# Mutating a minibinder against epoxide hydrolase EphG

The target was epoxide hydrolase EphG from Mycobacteriales.

Target sequence: MTELTQTSTDNIRTVEGFLSALQDADYEAANAALDDHLVYQNVGLPTIRGRSRAMRLFRQMDGRMGFEVKIHRAAADGAAVLTERTDALILGPLRIQFWVCGVFEVHDGRITLWRDYFDFYDMTKALLRGVAGAVIPALKARM

Starting binder sequence: DDALERVREIIDEAIEVLLEMMNDGDGDDDNSFAAFMLVQLLRTRSIIDRFVEFDERRRRRRR

Predicted complex (target, then binder):
Amino acid sequence: MTELTQTSTDNIRTVEGFLSALQDADYEAANAALDDHLVYQNVGLPTIRGRSRAMRLFRQMDGRMGFEVKIHRAAADGAAVLTERTDALILGPLRIQFWVCGVFEVHDGRITLWRDYFDFYDMTKALLRGVAGAVIPALKARM
Amino acid sequence: DDALERVREIIDEAIEVLLEMMNDGDGDDDNSFAAFMLVQLLRTRSIIDRFVEFDERRRRRRR
């Protein structure tokens, strides 16, 4: 069971390293963590297939939209890594902070699936809070 | 008031950034999250605009 525990821990670390790389705008490290055949999903929106297509999207954020992440919990079930997170998207003074649950799959040290679940109504509320926080500092969401 | 004007400016600036990202994107599927965010910003802008219109009508009736 030590071997299974070590693999699960390695998979969680792979996911944590990938999210940290995106937060730090380290796109070389982010790309290296992804499998060529990555499936990237935001549930309710069209699926993005392929590492190159996903990385093109992430690189377009550079200098335009910031990404911050706080992982509250992570657990592995075989190749699957489940995360409970707070993510923030930063557009100038606008900080949009919201709850996300995500499922990753990790194979041979590379992410083959990233599927995020977030509620669209909660996203609307997060946007309204972000607007309020941009003009009233005491209302600004924080990690 | 001044806060509502600042809110509208912030939203409009965010919309411009999202439109720039979508213009550089490759295909509709690659832009789906940006399009989702754009819809949310436009909805928020509409809410603010309606509030401003309501407030202006209320002030006119009080005169």
């Amino acid at each position: 069971m030590t071997e299974l525990t070590q693999t699960s821990t390695d998979n969680i670390r792979t996911v944590e390293g990938f999210l940290s790389a995106l937060q730090d705008a380290d796109y070389e490290a982010a790309n290296a963590a992804l499998d060529d055949h990555l499936v990237y999903q935001n549930v309710g929106l069209p699926t993005i297939r392929g590492r190159s297509r996903a990385m093109r999207l992430f690189r377009q954020m550079d200098g335009r939209m910031g990404f911050e992440v706080k992982i509250h919990r992570a657990a592995a079930d075989g190749a699957a890594v489940l995360t409970e997170r707070t993510d923030a998207l930063i557009l100038g003074p606008l900080r949009i902070q919201f709850w996300v649950c995500g499922v990753f799959e990790v194979h041979d040290g590379r992410i083959t699936l990233w599927r995020d679940y977030f509620d669209f109504y909660d996203m609307t509320k997060a946007l309204l809070r972000g607007v309020a926080g941009a003009v009233i500092p005491a209302l600004k969401a924080r990690m | 008031d001044d806060a509502l004007e600042r809110v509208r400016e912030i939203i409009d600036e965010a919309i411009e950034v999202l439109l720039e990202m979508m213009n550089d994107g490759d295909g509709d599927d690659d832009n789906s999250f940006a399009a989702f965010m754009l819809v949310q910003l436009l909805r928020t802008r509409s809410i603010i605009d309606r509030f401003v219109e309501f407030d202006e009508r209320r002030r006119r009736r009080r005169r």

All structures and binding changes described here were predicted by computation, and none was observed in an experiment.

## 1. Positions 14 and 25

The binder was mutated from A to H at position 14 and G to Y at position 25. Both sat in its first helix, where A14 packed against target L91 and G25 grazed target Q60.

The predicted effect on affinity was severely detrimental. No reliable bound pose emerged. Either enlargement could have crowded the interface, so the starting design remained the parent.

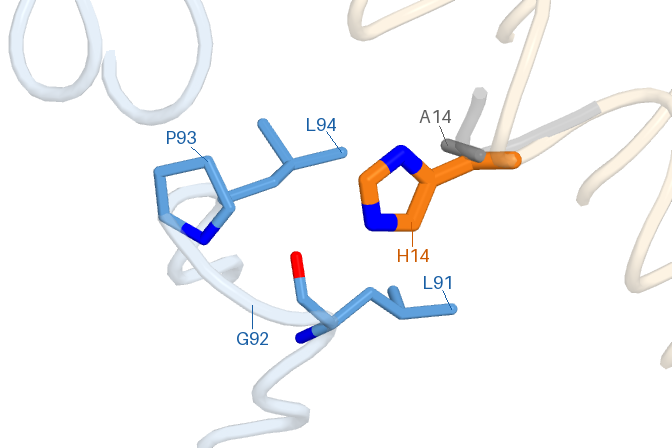
A to H at binder position 14 beside target L91, P93 and L94, with the old side chain gray, the new one orange and target residues blue. Here and below, any dashes link polar atoms that lie close in one sampled model; some don't hold up in repeat predictions, and the text doesn't count them.

## 2. Positions 10 and 14

The mutations were I to V at position 10 and A to L at position 14. In the first helix, I10 lay against target P93 and A134, and A14 against target L91.

This variant seemed, by prediction, to bind far less strongly than the parent and was dropped. Its placement on the target was uncertain. Both mutations kept hydrophobic character, suggesting a problem of fit, perhaps the extra bulk at position 14.

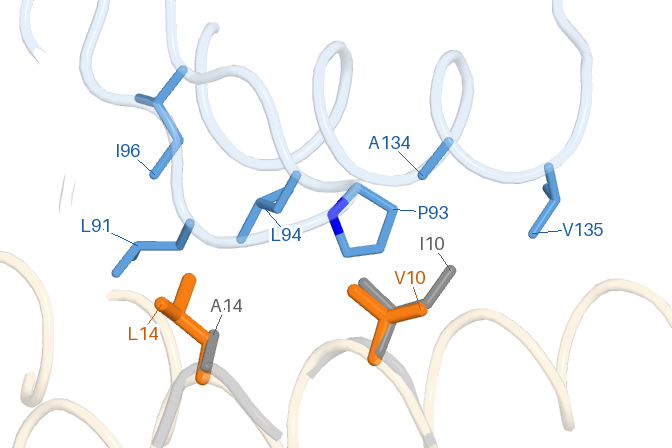
I to V at position 10 and A to L at position 14, laid onto the parent's pose near target L91, P93 and A134.

## 3. Positions 14 and 36

This variant changed A to M at position 14 and F to I at position 36. A14 touched target L91, while F36, in the second helix, packed against target L45, F118, F120 and M123.

With these mutations, the binder was expected to grip the target much worse, and the parent stayed. The model found no convincing pose. Crowding at position 14 or losing the aromatic ring at 36 could have been responsible.

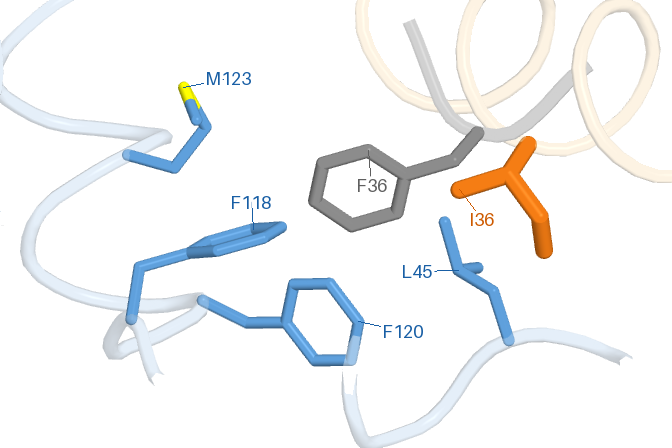
F to I at position 36, with target L45, F118, F120 and M123.

## 4. Position 7

The only mutation was V to I at position 7, where the first helix met target V131 and V135.

The predicted binding outlook was neutral. I7 touched the same two valines, so its extra carbon apparently added little, and V7 was retained.

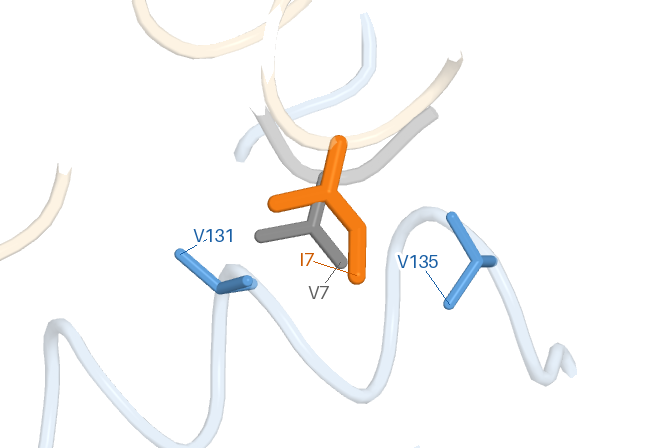
V to I at position 7, with target V131 and V135.

## 5. Positions 7 and 26

Here V to I at position 7 was paired with D to E at position 26. V7 rested on target V131 and V135, and D26, in the loop between the helices, brushed target R56 and Q60.

With both applied, modelled binding persisted essentially unchanged. I7 kept the valine contacts, and the longer E26 packed against target R56 and formed a salt bridge with it. Competition from water may have limited that bridge's value. Neither mutation was kept.

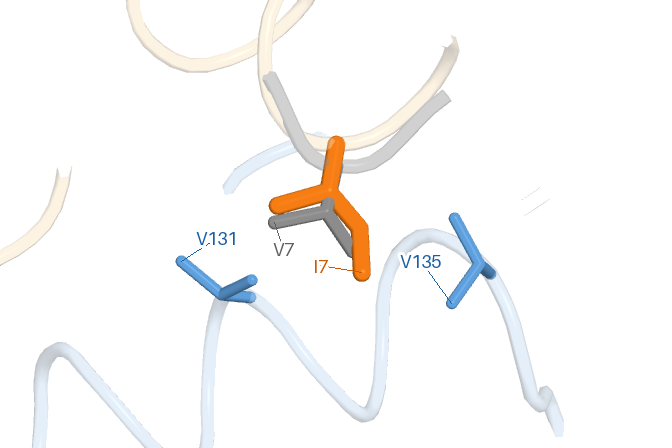
V to I at position 7, shown against target V131 and V135.

## 6. Positions 33 and 36

The second helix received F to H at position 33 and F to I at position 36. F33 touched target L45, L89 and F118, and F36 touched target L45, F118, F120 and M123.

The computed effect on affinity was strongly detrimental, and the variant was discarded. No dependable pose was obtained. A polar ring and a smaller, branched side chain probably covered this hydrophobic patch less well than two phenylalanines.

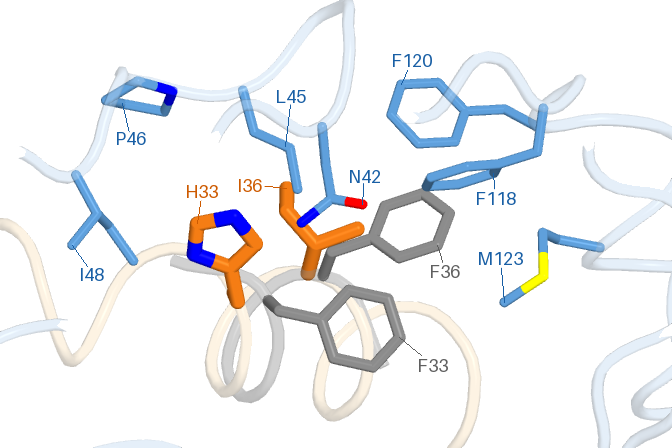
F to H at position 33 and F to I at position 36, near target L45, F118, F120 and M123.

## 7. Positions 10 and 36

The mutations were I to Q at position 10 and F to Q at position 36. I10 contacted target P93 and A134, and F36 lay on the patch around target F120.

The prediction suggested much weaker binding than the parent's, so the parent stood. The complex could not be modelled with confidence. Polar amides may have been costly to bury against these nonpolar surfaces, although neither mutation was tested alone.

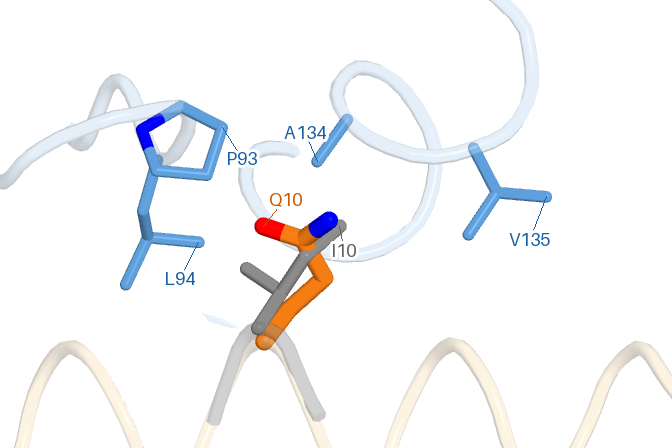
I to Q at position 10, with target P93, L94, A134 and V135.

## 8. Positions 20 and 44

This variant carried E to D at position 20 and T to I at position 44. E20, in the first helix, made only marginal contact with target R64, as did T44, in the second, with target L127, L128 and V131.

With this pair, the binder was predicted to grip the target better, and it became the parent. D20 formed a salt bridge with target R64, and I44 packed against target L127 and L128. Binder F33 also reached target M123, and binder Q40 reached target L127. Better charge pairing and a hydrophobic partner for the leucines could each have contributed.

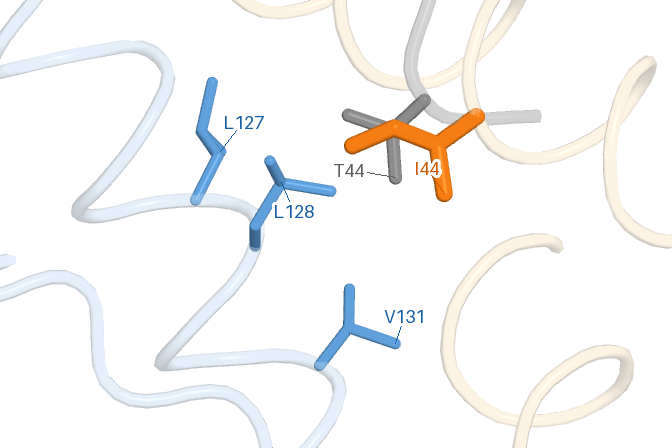
T to I at position 44, with target L127, L128 and V131.

## 9. Positions 15 and 24

The first helix was mutated from I to V at position 15 and D to E at position 24. I15 had no lasting target contact, while D24 packed against target R64 and formed a salt bridge with it.

The computed binding outlook was neutral, and neither mutation was adopted. V15 stayed out of the interface. E24 kept the bridge, shifted its packing to target Q60 and gained a backbone hydrogen bond with that residue. Either acid apparently served here.

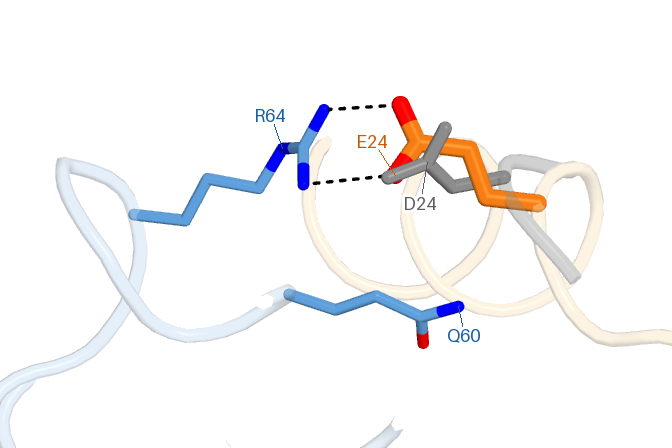
D to E at position 24, with target Q60 and R64.

## 10. Positions 24 and 29

The mutations were D to Y at position 24 and D to W at position 29. D24 paired with target R64, while D29, in the loop, packed against target R53 and formed salt bridges with R53 and R56.

When both were applied, binding was expected to weaken, so the parent was kept. Y24 packed against target Q60 and R64, with a backbone hydrogen bond to Q60, and W29 touched target P46. These contacts probably could not make up for the lost salt bridges.

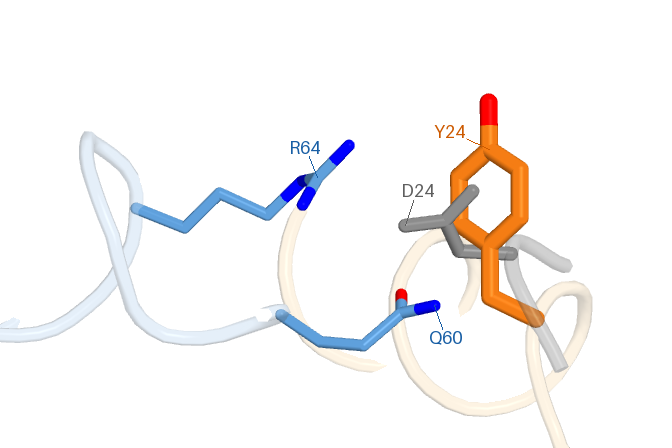
D to Y at position 24, with target Q60 and R64.

## 11. Positions 31 and 41

This variant changed N to Q at position 31 and L to I at position 41. N31, in the loop, touched target L57 and hydrogen-bonded to target Q60. L41, in the second helix, lay against target L127.

The predicted effect on affinity was heavily detrimental, and the variant was set aside. Q31 made no stable contact. I41 still touched target L127, but binder Q40 no longer did. The loop's detachment at 31 or altered helix packing at 41 may have caused the decline.

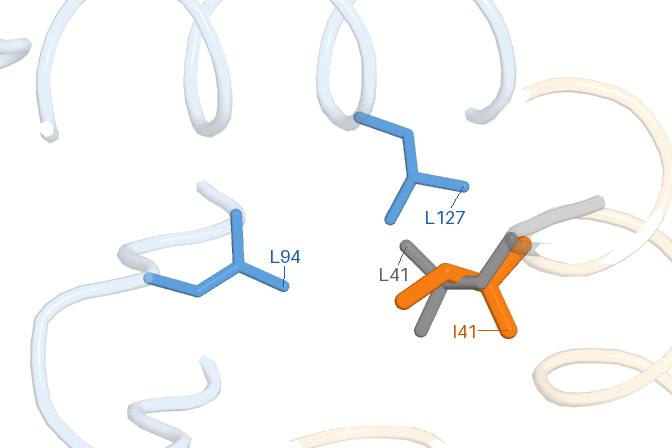
L to I at position 41, with target L94 and L127.

## 12. Position 10

The single mutation was I to A at position 10, where I10 packed against target P93 and A134.

In the model, this variant seemed to bind more strongly than the parent, which it replaced. A10 kept only target P93, and binder V7 lost target V131. However, binder E13 gained target P93, binder A14 gained target L94, and binder R6 hydrogen-bonded to the backbone of target V135. Removing bulk probably let the first helix settle closer to the target loop.

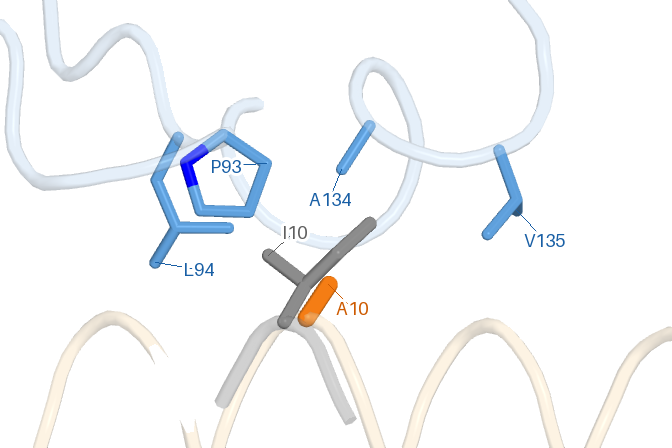
I to A at position 10, with target P93, L94, A134 and V135.

## 13. Positions 26 and 33

The mutations were D to S at position 26 and F to Y at position 33. In this parent, D26 formed a salt bridge with target R56, and F33 packed against target L45, L89, F118 and M123.

With these changes, the predicted grip on the target was far worse, and neither was retained. S26 only skimmed target R56, and Y33 traded its hydrophobic partners for target L57. The added hydroxyl may have displaced the ring, though the lost charge could also have mattered.

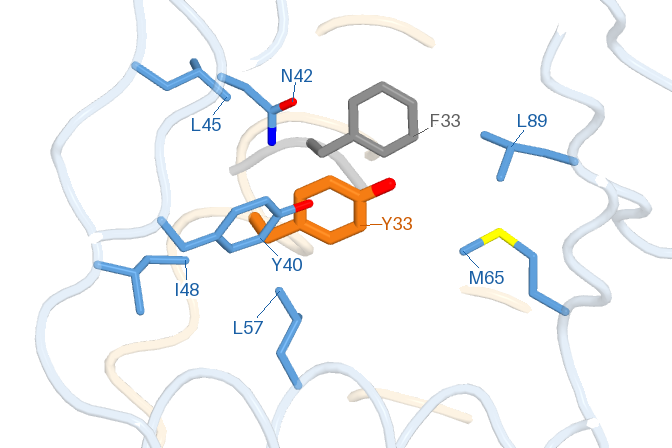
F to Y at position 33, with target residues including L45, L57, M65 and L89.

## 14. Positions 7 and 11

The first helix received V to M at position 7 and I to T at position 11. V7 touched target V135, and I11 touched target V131.

The modelled binding outlook was positive, making this variant the parent. M7 spanned target V131, A132 and V135, while T11 hardly reached V131. Binder M37 gained target M65 and binder Q40 regained a hydrogen bond to target T124, although binder L41 lost contact with target L94. Methionine's reach plausibly helped, but its effect could not be separated from that of T11.

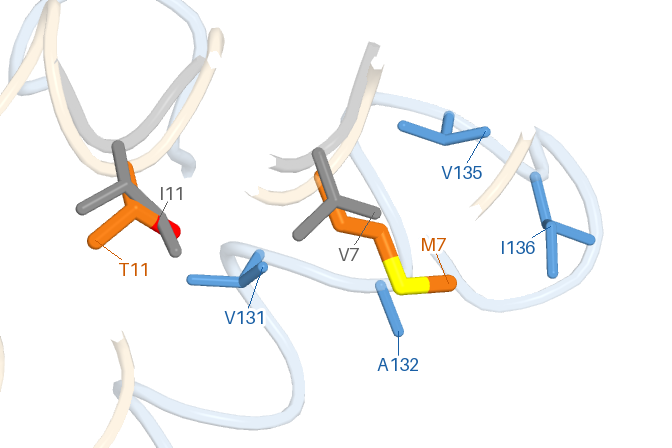
V to M at position 7 and I to T at position 11, with target V131, A132, V135 and I136.

## 15. Positions 14 and 18

This variant carried A to E at position 14 and L to A at position 18, both in the first helix. A14 packed against target L91 and L94, and L18 against target L91.

With both in place, binding was predicted to weaken sharply, and the parent stayed. No trustworthy pose was found. Placing a charge against the leucines, or removing the packing of L18, could have disrupted the site.

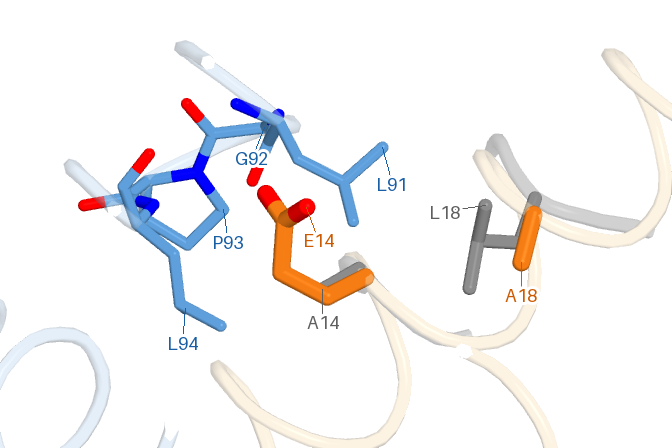
A to E at position 14 and L to A at position 18, laid onto the parent's pose near target L91 and L94.

## 16. Position 31

The mutation was N to F at position 31, where the loop touched target L57 and hydrogen-bonded to target Q60.

Essentially no effect on affinity was expected, and N31 was kept. F31 packed against both target residues, and binder D30 gained a salt bridge with target R53. These gains may have offset the lost hydrogen bond.

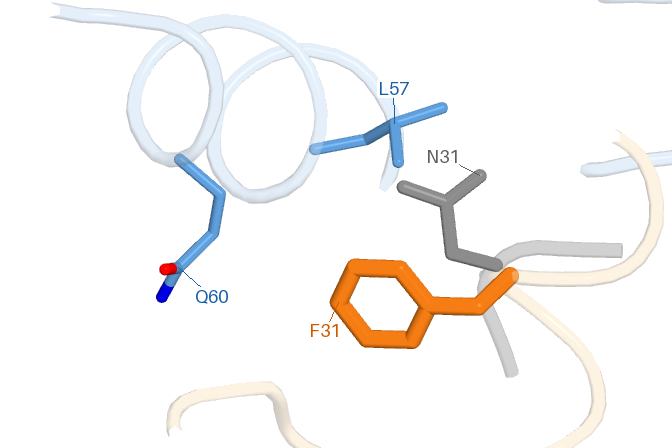
N to F at position 31, with target L57 and Q60.

## 17. Positions 3 and 36

The mutations were A to I at position 3 and F to Y at position 36. A3, near the start of the first helix, grazed target V135, and F36 packed against target F120 and M123.

This variant was computed to bind about as strongly as the parent and was not adopted. I3 only brushed target V135 and I136. Y36 kept the ring's contacts and hydrogen-bonded to the backbone of target F120, which may have paid for accommodating its hydroxyl.

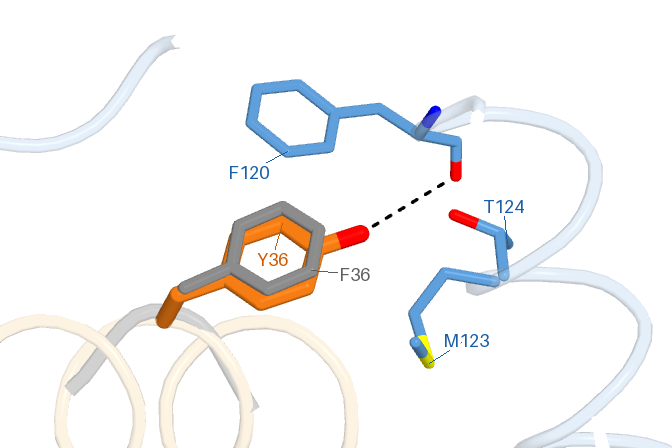
F to Y at position 36, with target F120, M123 and T124.

## The best design

The best design was variant 14, with a confidently modelled interface and predicted binding far better than at the start. It combined V to M at position 7, I to A at 10, I to T at 11, E to D at 20 and T to I at 44.

Final binder sequence: DDALERMREATDEAIEVLLDMMNDGDGDDDNSFAAFMLVQLLRIRSIIDRFVEFDERRRRRRR

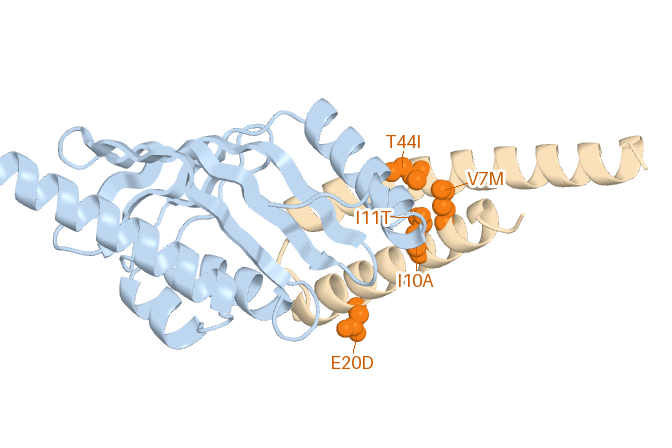
The final complex, with the target pale blue, the binder pale orange and side chains that differ from the start shown as orange spheres.

## What the predictions favored

The predictions favored a largely hydrophobic interface. On the binder's first helix, this meant small residues at 10 and 14, facing target L91, P93 and L94, with M7 reaching target V131, A132 and V135. Binder V17, L18 and M21 extended the packing across target L91, M61 and M65. Alanine at 10 was the only gain isolated to one mutation. Every enlargement at 14 fared badly, though always alongside another change.

On the second helix, the favored residues were F33 against target L45, L89, F118 and M123, an aromatic F or Y at 36 against target F120 and M123, and L41 and I44 near target L127. Binder Q40 supplied a hydrogen bond to target T124.

Acids at binder positions 20, 24, 26 and 29 suited target R64 and R56, while N or F at 31 maintained contact with target L57 and Q60. Judging from paired mutations, the changes to avoid were bulk or charge at 14, polar rings at 33, loss of the ring at 36, and aromatics in place of the acids at 24 and 29.